# Side-chain changes in a minibinder against a GNAT family acetyltransferase

The target is a bacterial GNAT family acetyltransferase: MTDNIHFVQADLSDSKQFEDFWSLLNEYASDIMGGGAALPIERKEQLRMQLPEVRNSYILIAYINDQPAGLANCFTSFSTFNAAPLLNIHDFVVKESFRNKGIALAMLNQIEKYAREKKYCKLTLEVLEGNKRARHLYNTFGFSSYELDPMLGKAIFLDKKLK

The starting minibinder is: SRLDSKDWTGPEESIDEDGNLVIIVKVKSPDLFEKVLYKLVRLVTELDLAIVEMRLDRENNTIRLTVR

Computed backbone of the complex, before any changes:
């Protein structure tokens, strides 16, 4: 059996691509490593209206045999120390049924090529410590923990809910 | 060439109708398929090339990468 894998920078005004984006995102949200619960249904139309307004986003969909297989949602931030933009990989998922086919690694290839063409100075992401498979993939691709002086430890990710 | 290896034969190279480079590699045995695939993706990435399409033919041990 031959698998045909290709990649699309998503056009969320295209109905099929938006449905594929939503399906992949909601499946990821349901995964214990992603969000632990499906997204509220009203979030679908909120994203349809609001996400295209986010400047300098990069949304990538991977397809295998015309089936949606993977999603990356990337957003631009800025590195003051490098005086240059950086690209944050906010969501990164390959459907469990399509793993171990090189899709995740090829998605990272796509993201890096895009970032280099746009003159981004680096890629960033957050990953749960317990997600050993994702951590191994990212390390293999060249990601490492952010740290300054090793004696000061590594950076940690913190949030504060604002409701 | 950085694409030469004892684990595969090739690459065969061509240009498709859109001007993309097509790389075809035959893996020497089925148990090497994933190893070769991952190595090829990393090599293509080091060459600053984007993978537009991958065709994975496990029956014929063939990997086809279309890159730009």

All structures and binding effects described here are computed predictions, and none is a measurement.

1. The binder mutant M54K+L56T is strongly disfavored by the calculation, so the starting design remains the baseline. In that design, M54 and L56 of the third strand pair their backbones with target I5 and D3, respectively. Both also rest against target I5, with M54 reaching target A106 and L56 target K101. The mutant cannot be placed reliably, leaving its contacts unknown. A charged residue and a short polar one probably suit this largely nonpolar patch poorly, though their effects cannot be separated.

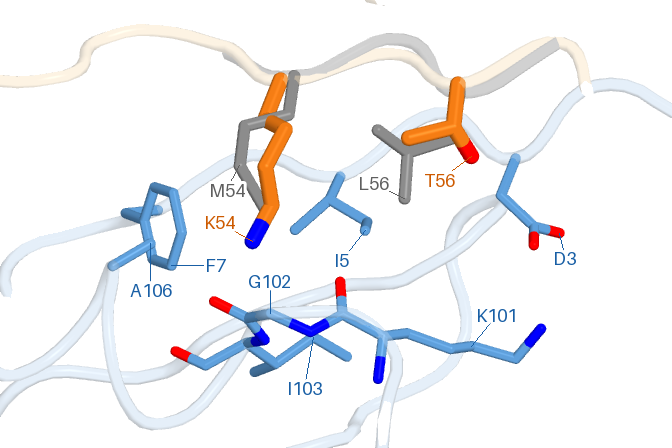
M54K+L56T is overlaid on the earlier pose near target D3, I5, K101 and A106, with old side chains gray, new ones orange and target residues blue. Here and below, any dashes link polar atoms that lie close in one sampled model; the text follows the consensus of the predictions, so the two can differ.

2. With T45Y+E53T, predicted binding is greatly reduced, and the baseline stands. T45, on the binder's helix, hydrogen-bonds to target N109 and lies against target F141, whereas tyrosine bonds to and leans on target E112. Binder position 53 trades its hydrogen bond to target N4 for contact with target H6. Binder R55 gains contact with target T2, but binder I51 loses its packing against target N109. The ring may be too large for the threonine's site, although neither change is tested alone.

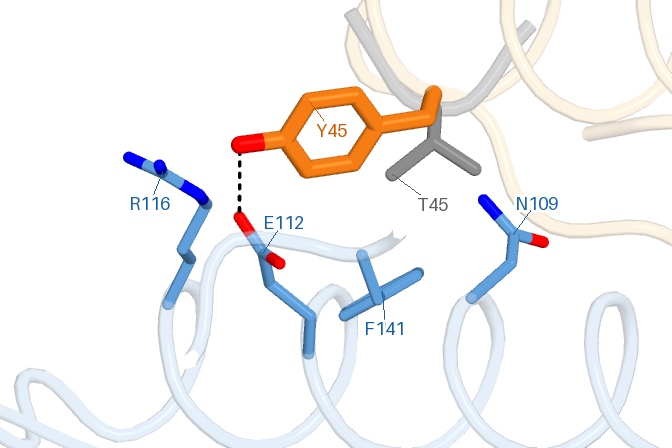
T45Y is shown with target N109, E112, R116 and F141.

3. R68K leaves predicted binding essentially unchanged and is not kept. The binder's last residue, on its fourth strand, only grazes target K113 as either arginine or lysine. The exchange preserves the charge and has little contact to disturb.

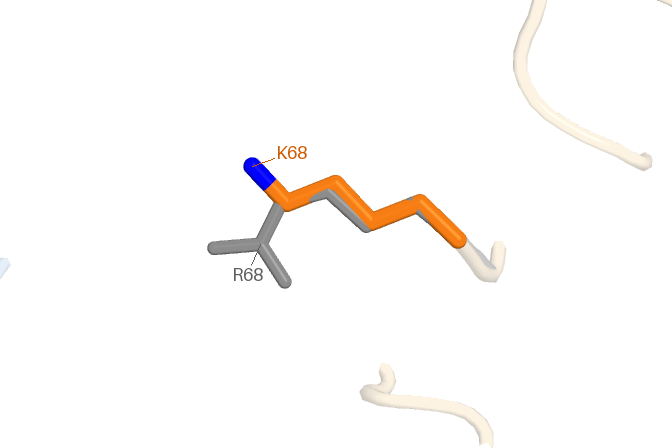
R68K is shown, with no target residue near enough to be drawn.

4. A50G+E53S is favored by the calculation and becomes the baseline. Binder A50 rests on target K113, while glycine merely brushes target N109, Q110 and K113. Serine at 53 gives up the glutamate's hydrogen bond to target N4 and sits against target H6. Nearby, binder I51 gains contact with target A106, and binder R55 replaces binder D57 against target T2. Smaller side chains may let the strand settle more comfortably, but the credit belongs to the pair.

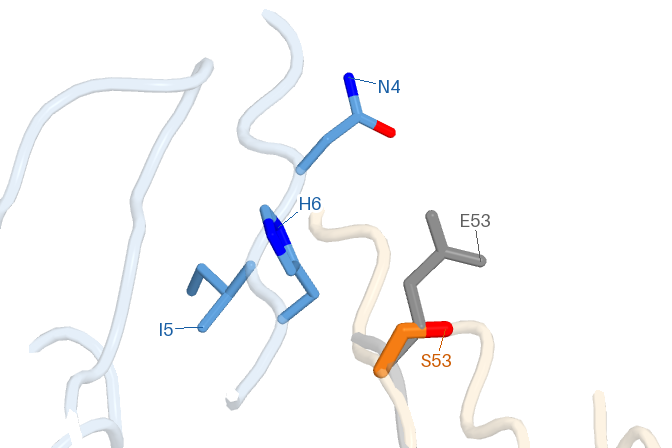
E53S is shown beside target N4, I5 and H6.

5. L56F is predicted to diminish binding sharply and is discarded. Phenylalanine keeps the leucine's backbone hydrogen bond to target D3 and its contacts with target I5 and K101, and adds packing against D3. On the helix, however, binder Y38 loses contact with target G102. A likely reading is that the rigid ring outgrows a leucine-sized space and disturbs the fit elsewhere. Touching more of the target locally need not make a better interface.

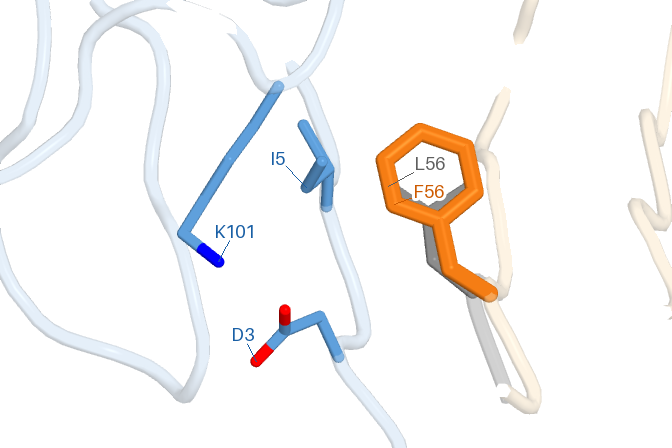
L56F is shown among target D3, I5 and K101.

6. For T45Y+S53M, predicted binding is greatly reduced, and neither change is retained. Tyrosine again abandons target N109 and F141, this time hydrogen-bonding to target E112 and R116. Methionine touches target H6 just as serine does, and binder D48 loses its salt bridge to target K113. Two poor results with different partners point to T45Y as the probable cause, and its new hydrogen bonds do not appear to replace the threonine's fit.

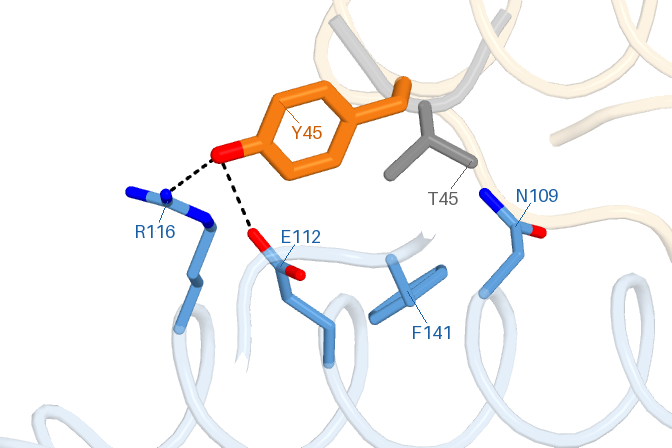
T45Y is shown near target N109, E112, R116 and F141.

7. Y38P+R55L is disfavored by the calculation, leaving the baseline in place. Binder Y38 covers target G102 and L105, but proline reaches only L105. On the strand, leucine keeps the arginine's contact with target T2 and adds target N4. Proline lacks the backbone NH that a helix uses for hydrogen bonding, so it may cost helical stability as well as contact area. A contribution from R55L cannot be excluded.

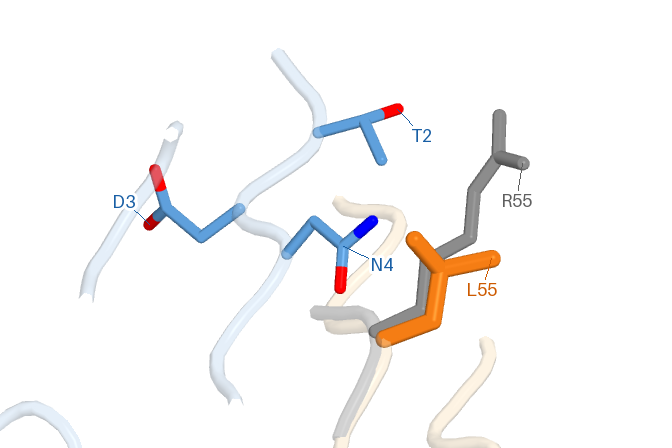
R55L is shown beside target T2, D3 and N4.

8. V41I is predicted to boost binding and is carried forward. Valine at this position in the binder's helix contacts target L105, while isoleucine spans target G102, L105 and A106. Because the change is made alone, the gain can be assigned to it. The target's small glycine and alanine plausibly leave a shallow hollow that one extra carbon helps to fill.

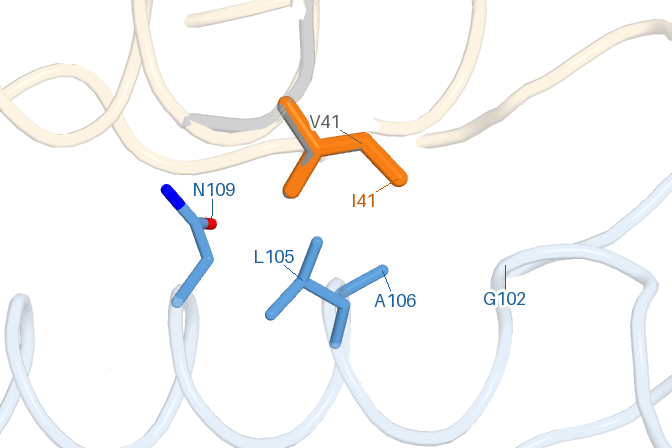
V41I is shown with target G102, L105, A106 and N109.

9. With V36S+R42L, predicted binding is improved, and both changes enter the baseline. Binder R42 by this stage only skims target L105 and T140, whereas leucine settles against target L105 and F141. Binder position 36 has no persistent target contact as valine or serine. Matching a nonpolar side chain to a nonpolar surface is the natural explanation, although an indirect effect of V36S remains possible.

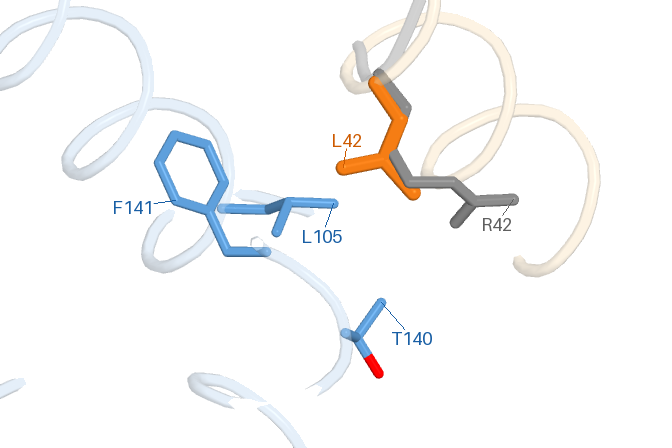
R42L is shown with target L105, T140 and F141.

10. E59S+R68Y is neither favored nor disfavored by the calculation, and the baseline holds. In a binder loop, E59 hydrogen-bonds to the backbone of target M1, which serine hardly reaches. Tyrosine at 68 makes fuller contact with target K113 than arginine does. A hydrogen bond that the baseline now has between binder R55 and target N4 disappears. These peripheral gains and losses may be minor, or they may cancel.

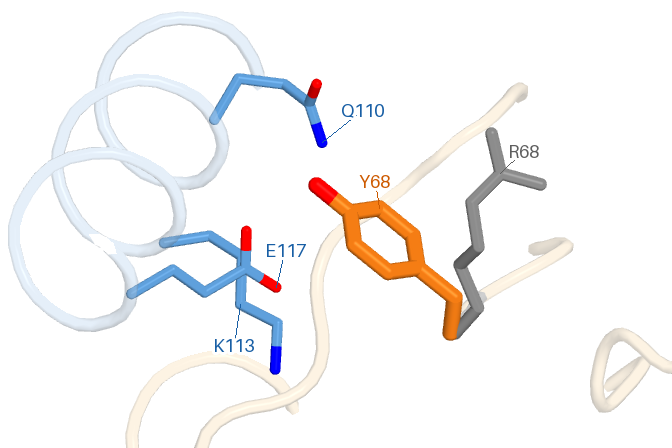
R68Y is shown near target Q110, K113 and E117.

11. After V52K+E59G, predicted binding is about the same, and the pair is set aside. Binder position 52 makes only glancing contact with target I5, H6, F7 and Q110, whether it is valine or lysine. Glycine at 59 forfeits the hydrogen bond to target M1. Together with the previous mutant, this suggests that the bond contributes little.

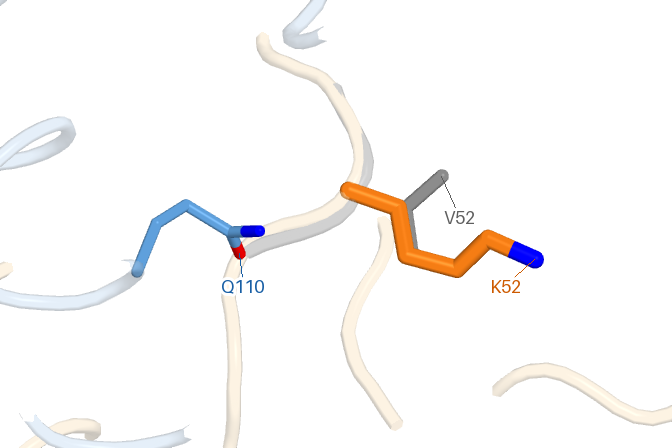
V52K is shown beside target Q110.

12. The calculation treats I41Y+L42Q as strongly disfavored, so the baseline is retained. Tyrosine still covers target G102, L105 and A106 and even hydrogen-bonds to the G102 backbone. Glutamine, however, loses the leucine's hold on target L105 and F141 without finding a lasting replacement. Binder L37 also loses its packing on target K101 and G102, and binder R55 its bond to target N4. Crowding at 41, polarity at 42 or both could be responsible.

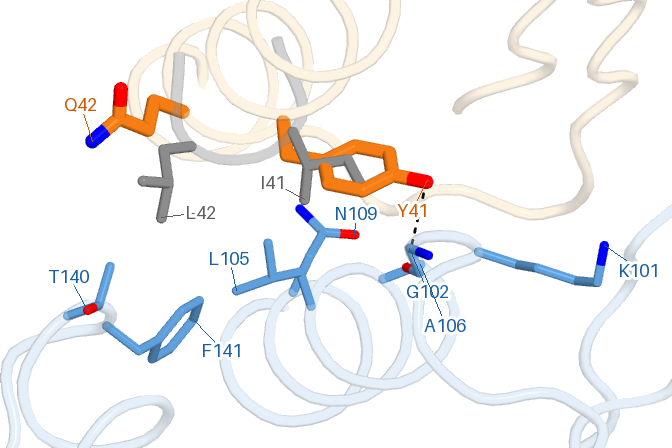
I41Y+L42Q is shown with target K101, G102, L105, A106 and F141.

13. I41H+L42I is predicted to diminish binding greatly and is dropped. Histidine keeps target L105 and A106 but misses G102, and isoleucine keeps target F141 but misses L105. Binder Y38 shifts from target G102 to T140, binder R55 loses its bond to target N4, and binder R58 gains a backbone bond to target M1. The helix seems sensitive to the shape and polarity of these neighbors, though the share of each is unresolved.

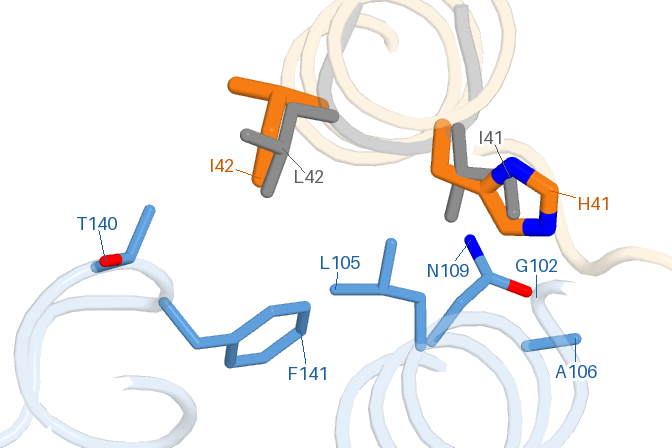
I41H+L42I is shown with target G102, L105, A106, T140 and F141.

14. With D48G, predicted binding is effectively unchanged, and the baseline keeps its aspartate. Glycine removes this binder loop's salt bridge to target K113 while preserving the backbone hydrogen bond to the same residue. The charge pair therefore appears dispensable, as is common where water competes for both partners.

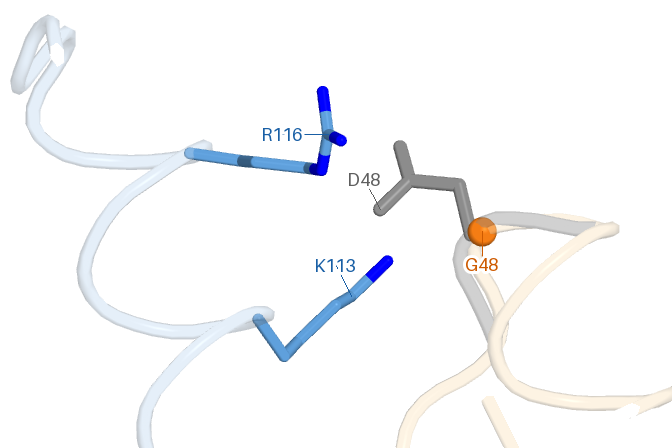
D48G is shown near target K113 and R116.

15. E34L+R55L is heavily disfavored by the calculation and is not adopted. Binder position 34 barely reaches the target, grazing target N100 as glutamate and G102 as leucine. Leucine at 55 lies against target T2 and N4 but cannot form the arginine's hydrogen bond to N4. Binder L37 and L56 both lose contact with target K101, and binder I41 with target G102. The local contacts explain neither this wider loosening nor the size of the penalty.

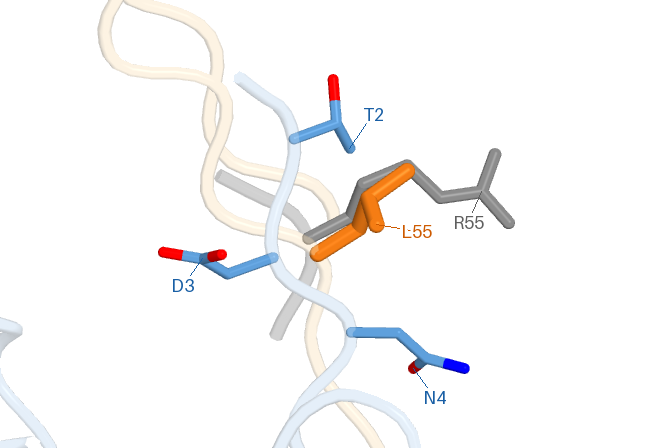
R55L is shown with target T2, D3 and N4.

16. R68P makes no clear difference to predicted binding, and the baseline stays. The faint contact with target K113 vanishes. Elsewhere, binder V52 gains a backbone hydrogen bond with target F7, while binder I51 loses contact with target A106. Proline often disrupts a strand, but at the very end of the chain it probably has little to disrupt.

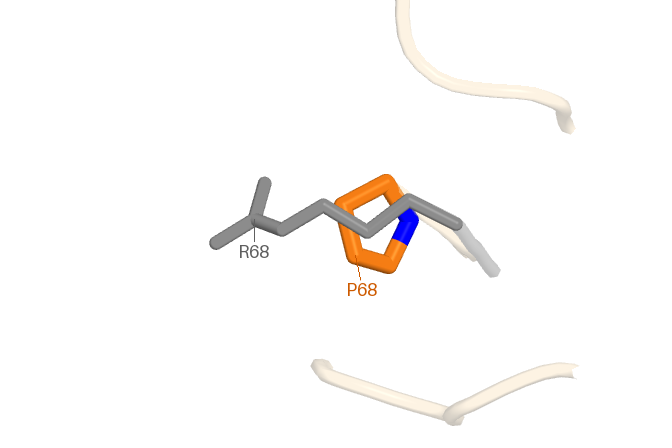
R68P is shown, with no target residue within drawing distance.

17. For R55Y, predicted binding is roughly unchanged, and arginine is retained. Tyrosine lies against target T2 and N4 without the hydrogen bond to N4. Binder L56 and D57 gain contact with target D3 and T2, respectively, and binder R58 pairs its backbone with target M1. The arginine's hydrogen bond thus seems replaceable, so its loss alone is unlikely to explain mutant 15.

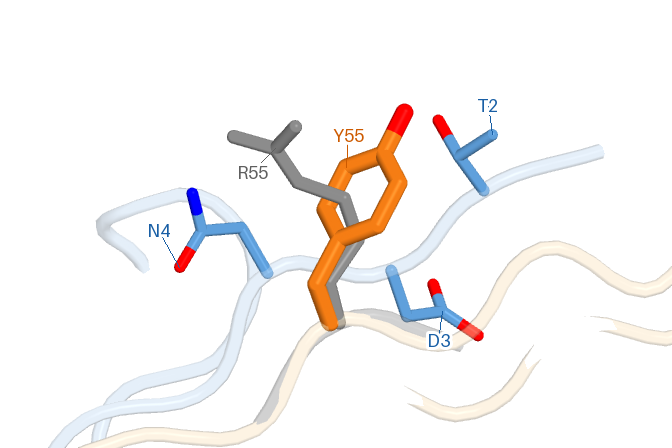
R55Y is shown beside target T2, D3 and N4.

The best design overall is mutant 9, which carries V36S+V41I+R42L+A50G+E53S. It is strongly favored over the starting design by the calculation, and its interface is modelled with confidence.

Its sequence is: SRLDSKDWTGPEESIDEDGNLVIIVKVKSPDLFEKSLYKLILLVTELDLGIVSMRLDRENNTIRLTVR

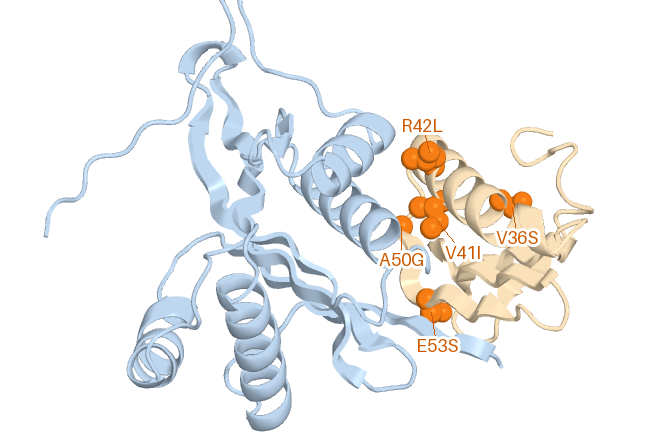
The final complex is shown with the target pale blue, the binder pale orange and the side chains that differ from the start as orange spheres.

The predictions favor a binder that joins the target's N-terminal strand edge to edge while covering the adjacent helical surface. On the binder's strand, M54 and L56 supply backbone hydrogen bonds and flexible nonpolar side chains around target I5. The backbone of binder L49 bonds to target N109, and that of binder I51 to target N109 and Q110. Small residues at binder positions 50 and 53 are favored as a pair.

On the binder's helix, the predictions favor medium-sized aliphatic side chains: isoleucine at 41 over target G102, L105 and A106, and leucine at 42 against target L105 and F141. Binder L37 and Y38 extend this surface, and the compact, polar T45 bonds to target N109. Binder positions 52, 59 and 68 and the charge at 48 appear tolerant, and position 55 accepts tyrosine as well as arginine.

The clearest thing to avoid in the binder, by these predictions, is aromatic bulk at 56 and probably at 45. Paired changes also warn, with less certainty about the cause, against polar replacements at 54 and 56, proline at 38, leucine at 55, and rings at 41 combined with glutamine or isoleucine at 42. Across this interface, the calculation tends to favor close nonpolar fit over additional side-chain hydrogen bonds.